The target is a bacterial 5-formyltetrahydrofolate cyclo-ligase.

Target sequence: MMETRLQLYNRMLSTRDELSSDFVESASKEIQKKFFILEEYRLSRRIGLYAPYQNEVRTSLIFEESDRNRKELYFPAARGVADAVKYYRIQDLKELERRENGSMEPTGKQSSLRDINTLDMIVIPGVAYDLAGARIGFGKGFYDTCLNEFCGERIALAYDFQIVSKLPHLSGKGRVDWIITEKRMIRID

Starting minibinder: SKRGVLTAEEMIKMGLKQIQAGKDDPENAEGQALPISYVIELVQKLLKENPEDAELKAVLASLQ

The predicted pose of the binder on its target:
Amino acid sequence: MMETRLQLYNRMLSTRDELSSDFVESASKEIQKKFFILEEYRLSRRIGLYAPYQNEVRTSLIFEESDRNRKELYFPAARGVADAVKYYRIQDLKELERRENGSMEPTGKQSSLRDINTLDMIVIPGVAYDLAGARIGFGKGFYDTCLNEFCGERIALAYDFQIVSKLPHLSGKGRVDWIITEKRMIRID
Amino acid sequence: SKRGVLTAEEMIKMGLKQIQAGKDDPENAEGQALPISYVIELVQKLLKENPEDAELKAVLASLQ
């Protein structure tokens, strides 16, 4: 009997919550080192990046290296009617502020993109992935909307345990182009 | 373009390509320190498993 979506989701979050801070930092470093060899990253000028929530893979090395190389970094926030997602330019991580749910987001005072397709790449977190690039995320489809509209490179950062052979029945929406873990780089179609 | 899980050899080749592209692009010359460092680390790990691999030794020497 296959694991249900909810069972998988809860198992993955429980496993992630149990990770030590030492593992999170060391694995995140390995993941980001792999990220830096992507041609897609070298060629990107405008990158969507996330601020890690809880034990999500860290992104500070990507932020620092991208800033050093004069790449523009944008972070998502829900704003306006129906919590529409916008990406805001961040030049210093201190510009991010904690929301009630604990996530770090732009305040809305920063410059925002009118069109998500101005970004060359978005770097995203997730709860689970399969080898076809299907994704289960946190929350109620925050990134699913972005991914449906986005035409650039979609890069998932994940711990290796979050990769399964096939996710429970899901739509084809929200696929990614690369999954990078501390153990593997996985090219999706 | 290959789909699926990359091998260590494929990651080394990818990294070397980015290192060379950085050398050929004056606007991105400083962005190569991290790819170089990672390729060195990966090659060193592989050499621990197969210390007599001449190709890996040559790659490591070329990155100095």

Every structure here is a computed model, and every binding outcome is a prediction from those models rather than a measurement.

## Round 1: positions 38 and 45

We begin with p.Tyr38His/p.Lys45Glu, which comes out behind in the prediction. In the binder's second helix, Tyr38 rests against target Lys33, Lys34 and Ile37, whereas the smaller histidine meets Phe36 instead. The new Glu45 sits beside target Glu30, negative against negative. Either change could be costly, and we keep the starting design as the parent sequence.

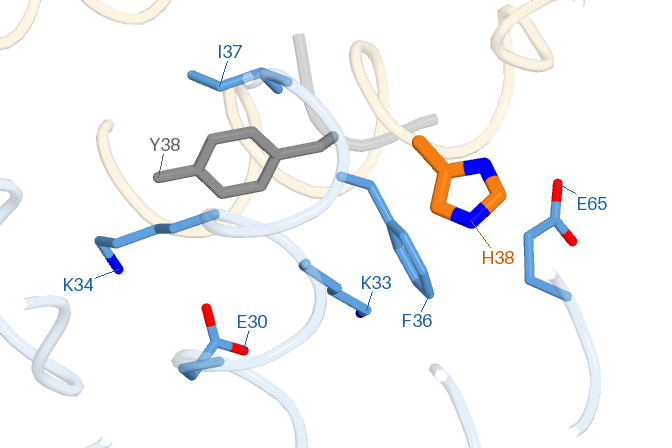
Here is p.Tyr38His near target Lys33, Lys34, Phe36 and Ile37, with the old side chain gray, the new one orange and target residues blue. The close-ups each come from a single predicted structure, whose polar contacts are dashed; some don't hold up in repeat predictions, and the text doesn't count them.

## Round 2: positions 6 and 17

The pair p.Leu6Pro/p.Lys17Met is computed to be highly unfavorable, with no reliable pose. Binder Leu6, in the opening loop, lies against target Trp178 and Met185 and hydrogen-bonds to Met185, backbone to backbone. Proline lacks an amide hydrogen and may disrupt that pairing, though the mutation at Lys17, which only grazes target Glu39, could contribute.

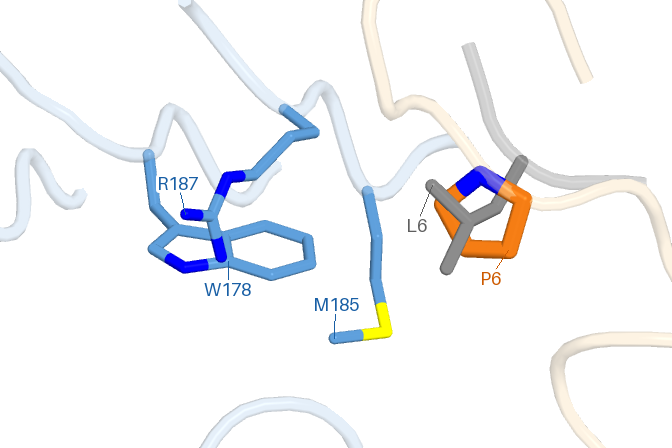
The p.Leu6Pro variant is laid onto the earlier pose, beside target Trp178, Met185 and Arg187.

## Round 3: positions 15 and 21

Next, p.Gly15Tyr/p.Ala21Glu comes out far behind in the prediction, and the model cannot place the binder with confidence. In the binder's first helix, Gly15 skims target Ile37 and Ala21 touches target Arg42. A tyrosine ring may not fit where glycine was, but that is an inference.

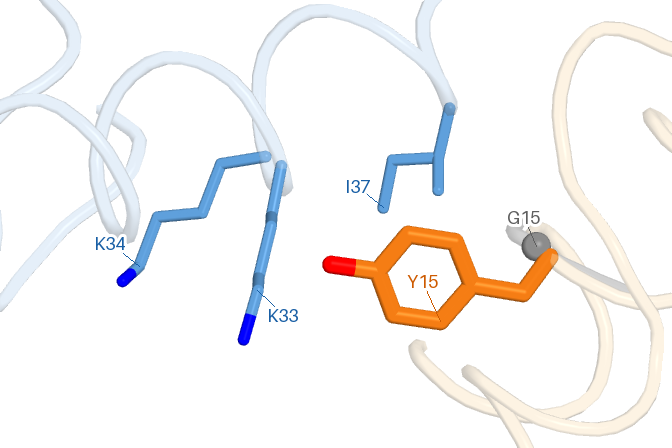
The p.Gly15Tyr variant is overlaid on the earlier pose, near target Lys33, Lys34 and Ile37.

## Round 4: positions 21, 22 and 56

The combination p.Ala21Asp/p.Gly22Leu/p.Leu56Tyr is predicted to be helpful and becomes the parent sequence. Where alanine simply touched target Arg42, Asp21 adds a salt bridge, despite the like charge of target Glu39 nearby. Leu22 also leans on that arginine, and binder Lys17 now pairs with Glu39. Tyr56, in the third helix, has no lasting target contact. Surrounding Arg42 with opposite charge and nonpolar surface plausibly explains the gain.

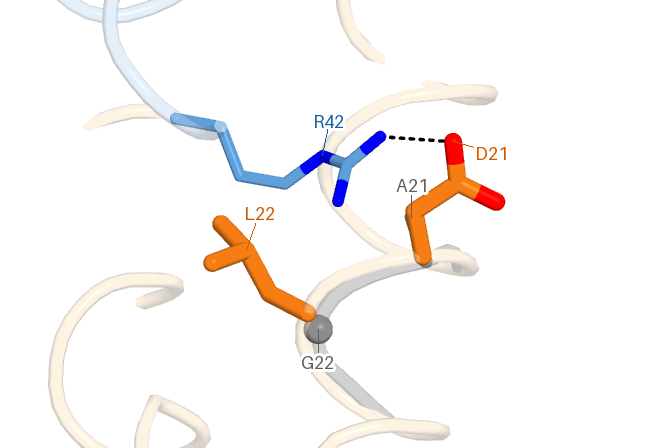
Here p.Ala21Asp/p.Gly22Leu is shown with target Arg42.

## Round 5: positions 30 and 41

Shortening two acids in the second helix, p.Glu30Asp/p.Glu41Asp, is predicted to be very harmful. Binder Asp41 loses glutamate's salt bridge to target Lys33, and binder Asp30 gives up faint contacts with target Glu65, Arg68 and Asn69. Neighboring binder contacts shift too. Aspartate suits helices less well than glutamate, so the helix itself may suffer.

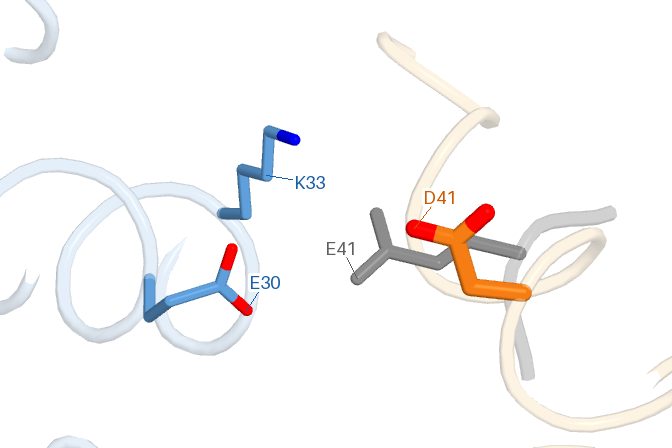
This view shows p.Glu41Asp with target Glu30 and Lys33.

## Round 6: positions 11, 18 and 35

With p.Met11Leu/p.Gln18Glu/p.Pro35Asn, the design falls far behind in the prediction and docks differently. In the parent sequence, Met11 covers target Ile37 and Met185, Gln18 hydrogen-bonds to target Arg42, and Pro35 brushes target Phe36 and Ile37. Their replacements all lie near the target's N-terminus instead. We cannot tell which mutation drives the move.

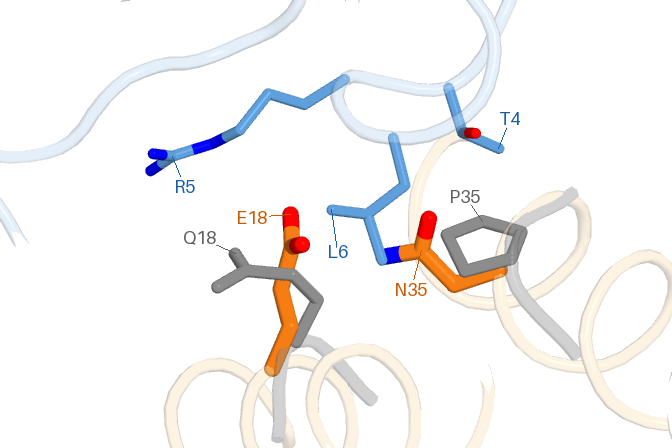
The old binder is laid onto the new pose to show p.Gln18Glu/p.Pro35Asn by target Thr4, Arg5 and Leu6.

## Round 7: positions 27 and 38

The mutations p.Glu27Ala/p.Tyr38Phe are computed to be unfavorable. Binder Phe38 still lies against target Lys33, Lys34 and Ile37, but lacks tyrosine's hydrogen bond to Lys34. In the binder's loop, Ala27 drops a glancing contact with target Arg70. Either polar loss might matter in this pose.

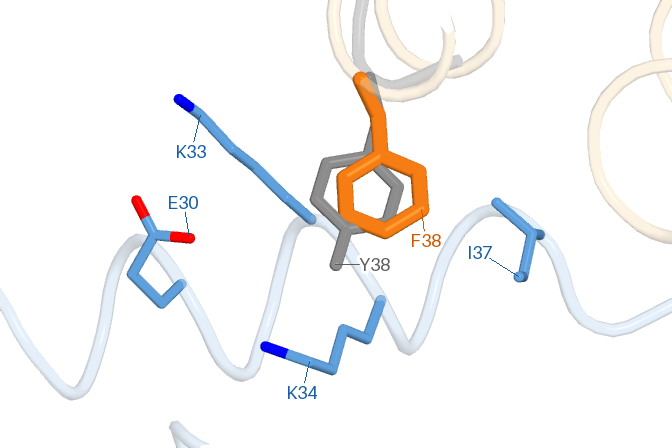
Here p.Tyr38Phe appears among target Glu30, Lys33, Lys34 and Ile37.

## Round 8: positions 18 and 30

The prediction puts p.Gln18Glu/p.Glu30His far behind, without a trustworthy pose. Binder Gln18 ordinarily nestles against target Ile37, Leu38 and Glu39 while bonding to Arg42, and binder Glu30 hardly reaches the target. With no new contacts to read, the cause stays open.

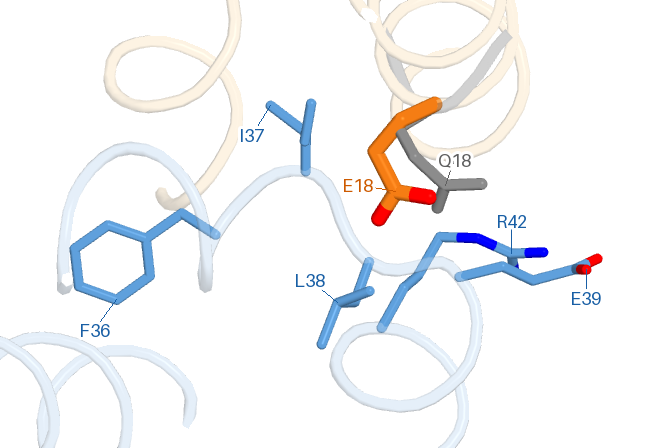
The p.Gln18Glu variant is set on the earlier pose, with target Phe36 through Glu39 and Arg42.

## Round 9: positions 34 and 35

Now p.Leu34Glu/p.Pro35Asn is predicted to be strongly harmful. Binder Leu34 rests on target Phe36 and Glu65, but glutamate holds no contact there, perhaps because Glu65 repels it. Binder Asn35 touches the target as lightly as proline does, although it could still alter the helix.

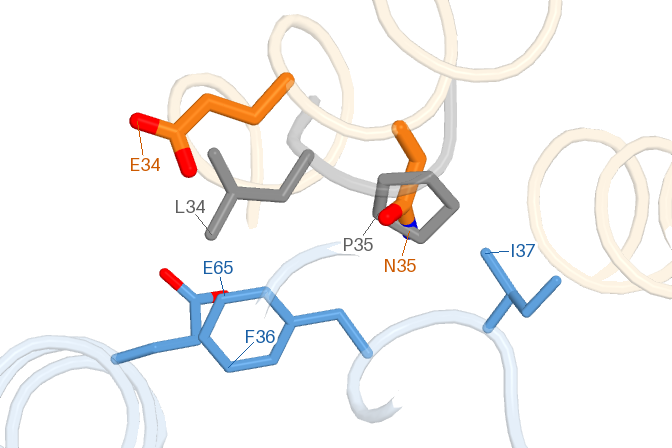
This close-up shows p.Leu34Glu/p.Pro35Asn with target Phe36, Ile37 and Glu65.

## Round 10: positions 34 and 53

The pair p.Leu34Gly/p.Asp53Leu comes out ahead in the prediction, and we carry it forward. Binder Gly34 gives up leucine's packing and only brushes target Glu65 and Arg68, while loop position 53 stays off the interface. Elsewhere, binder Gln18 gains hydrogen bonds to the backbone of target Phe36 and Leu38, and binder Met11 reaches target Lys34, though the Lys17 salt bridge goes. Removing bulk may let the helices settle differently.

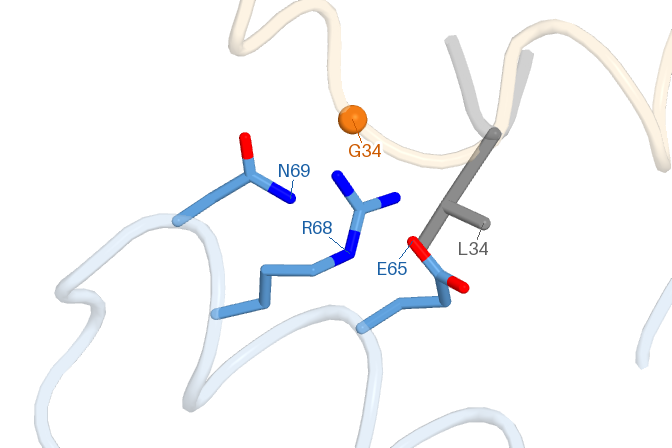
With the old binder laid onto the new pose, p.Leu34Gly appears near target Glu65, Arg68 and Asn69.

## Round 11: positions 32 and 35

Next, p.Gln32Asn/p.Pro35Thr is computed to be favorable and gives us a new parent sequence. Binder Gln32 only grazes target Arg68, whereas Asn32 hydrogen-bonds to target Asn69. Binder Thr35 keeps proline's contact with target Phe36 and bonds to Glu65 through both backbone and side chain. Short polar residues seem to suit this polar patch, though we cannot divide the credit.

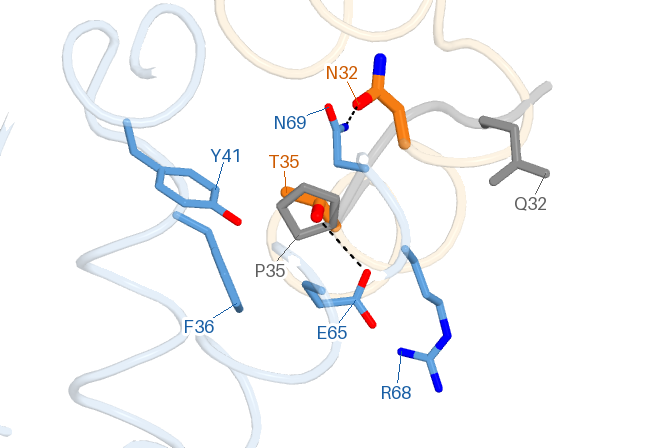
Here p.Gln32Asn/p.Pro35Thr faces target Phe36, Tyr41, Glu65, Arg68 and Asn69.

## Round 12: positions 3 and 18

The combination p.Arg3Lys/p.Gln18Glu is predicted to be harmless but no better, so the parent sequence stays. Binder Lys3 loses arginine's salt bridge to target Asp189. Binder Glu18 trades glutamine's bonds to the target backbone for a salt bridge with Arg42. Gains and losses may cancel, and glutamate at 18 is evidently not always disruptive.

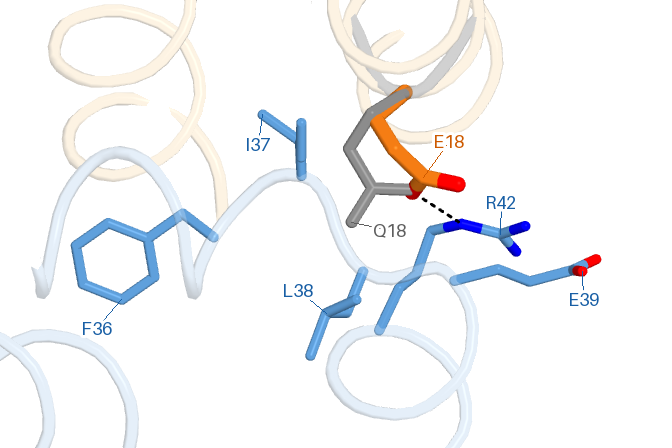
This view places p.Gln18Glu beside target Phe36 through Glu39 and Arg42.

## Round 13: positions 21 and 28

With p.Asp21Gln/p.Asn28Tyr, the prediction is about level, and neither mutation is kept. Binder Gln21 still touches target Arg42, but without the salt bridge. In the loop, Tyr28 retains asparagine's contact with target Asn69, adds Arg70 and hydrogen-bonds to Arg45, possibly making up the difference.

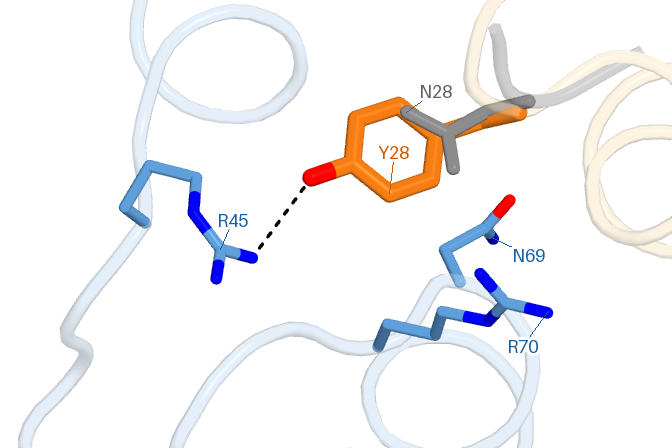
Here p.Asn28Tyr is drawn with target Arg45, Asn69 and Arg70.

## Round 14: positions 15 and 41

The pair p.Gly15Gln/p.Glu41Phe is computed to be severely unfavorable, and no dependable pose emerges. Phenylalanine cannot reproduce binder Glu41's salt bridge to target Lys33. Glutamine also adds bulk at binder position 15, next to target Ile37, so crowding is a suspect, as in round 3.

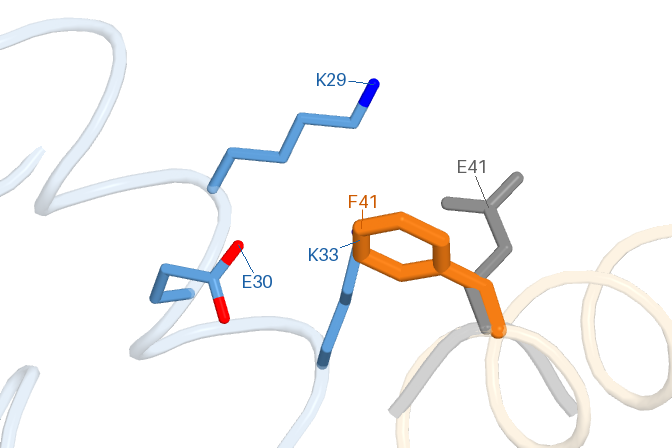
The p.Glu41Phe variant is superimposed on the earlier pose, near target Lys29, Glu30 and Lys33.

## Round 15: positions 6 and 38

Then p.Leu6Tyr/p.Tyr38Leu comes out roughly even in the prediction and is set aside. Binder Tyr6 loses packing against target Met185 but keeps the backbone bond and the Trp178 contact. Binder Leu38 preserves tyrosine's contacts with target Lys33, Phe36 and Glu65, though not Leu61, and binder Asn32 lets go of target Asn69. In this parent sequence, a ring at 38 appears optional.

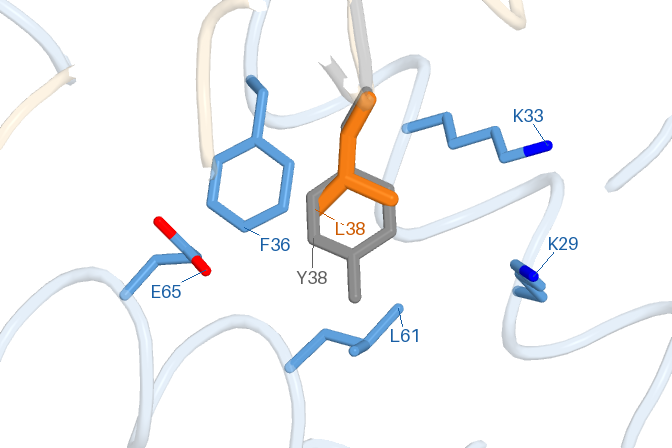
This close-up shows p.Tyr38Leu among target Lys29, Lys33, Phe36, Leu61 and Glu65.

## Round 16: positions 35 and 41

The mutations p.Thr35Val/p.Glu41Ala are predicted to be neutral and are not adopted. Binder Val35 fits against target Phe36 and Glu65 without threonine's hydrogen bonds, and binder Ala41 abandons the salt bridge to target Lys33. Binder Asn28 gains a bond to target Asn69. The lost polar contacts thus look dispensable, so that salt bridge alone probably does not explain rounds 5 and 14.

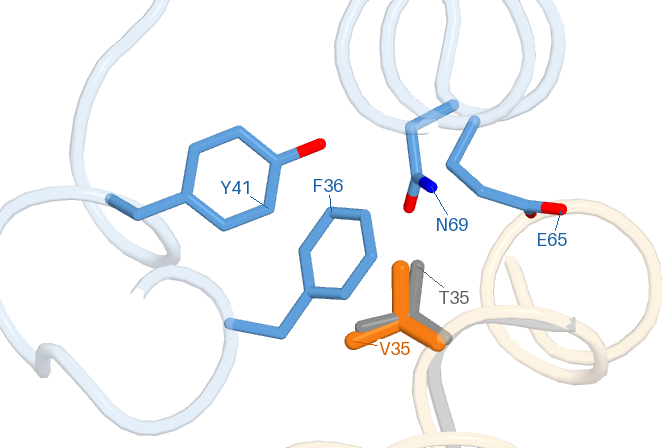
Here p.Thr35Val is shown with target Phe36, Tyr41, Glu65 and Asn69.

## What the predictions favor

The best design overall comes from round 11 and carries p.Ala21Asp/p.Gly22Leu/p.Gln32Asn/p.Leu34Gly/p.Pro35Thr/p.Asp53Leu/p.Leu56Tyr. It comes out far ahead of the start in the prediction, with a confidently modeled interface.

Final sequence: SKRGVLTAEEMIKMGLKQIQDLKDDPENAEGNAGTISYVIELVQKLLKENPELAEYKAVLASLQ

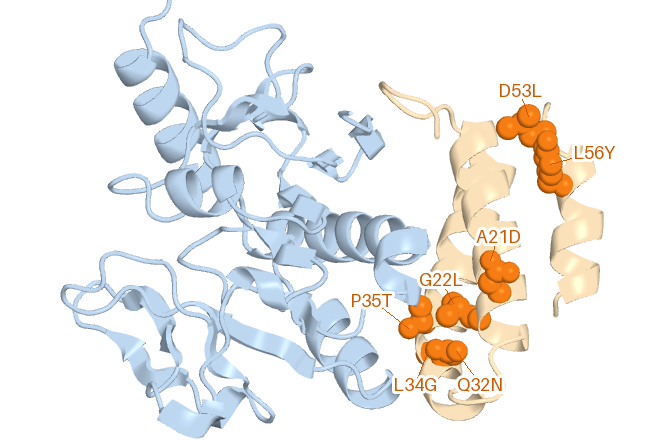
The whole final complex shows the target in pale blue, the binder in pale orange and side chains that differ from the start as orange spheres.

The predictions favor an opening loop whose backbone pairs with target Met185 and Arg187 through binder positions 6 and 4, with a large hydrophobic residue at 6 against Trp178. Nonpolar side chains at binder 11, 14, 39 and 42 cover target Ile37, while tyrosine or leucine at 38 lies against target Lys33 and Phe36.

Around target Arg42, the favored arrangement is a hydrogen-bonding residue at binder 18, an acid or glutamine at 21 and leucine at 22. Near target Glu65 and Asn69, it is glycine at binder 34, threonine or valine at 35 and asparagine at 32.

The changes to avoid, each seen only alongside other mutations, are proline at binder 6, bulk at 15, replacement of binder Glu30, asparagine at 35, histidine or phenylalanine at 38, aspartate or phenylalanine at 41, and acids at 34 or 45, where the target already carries negative charge.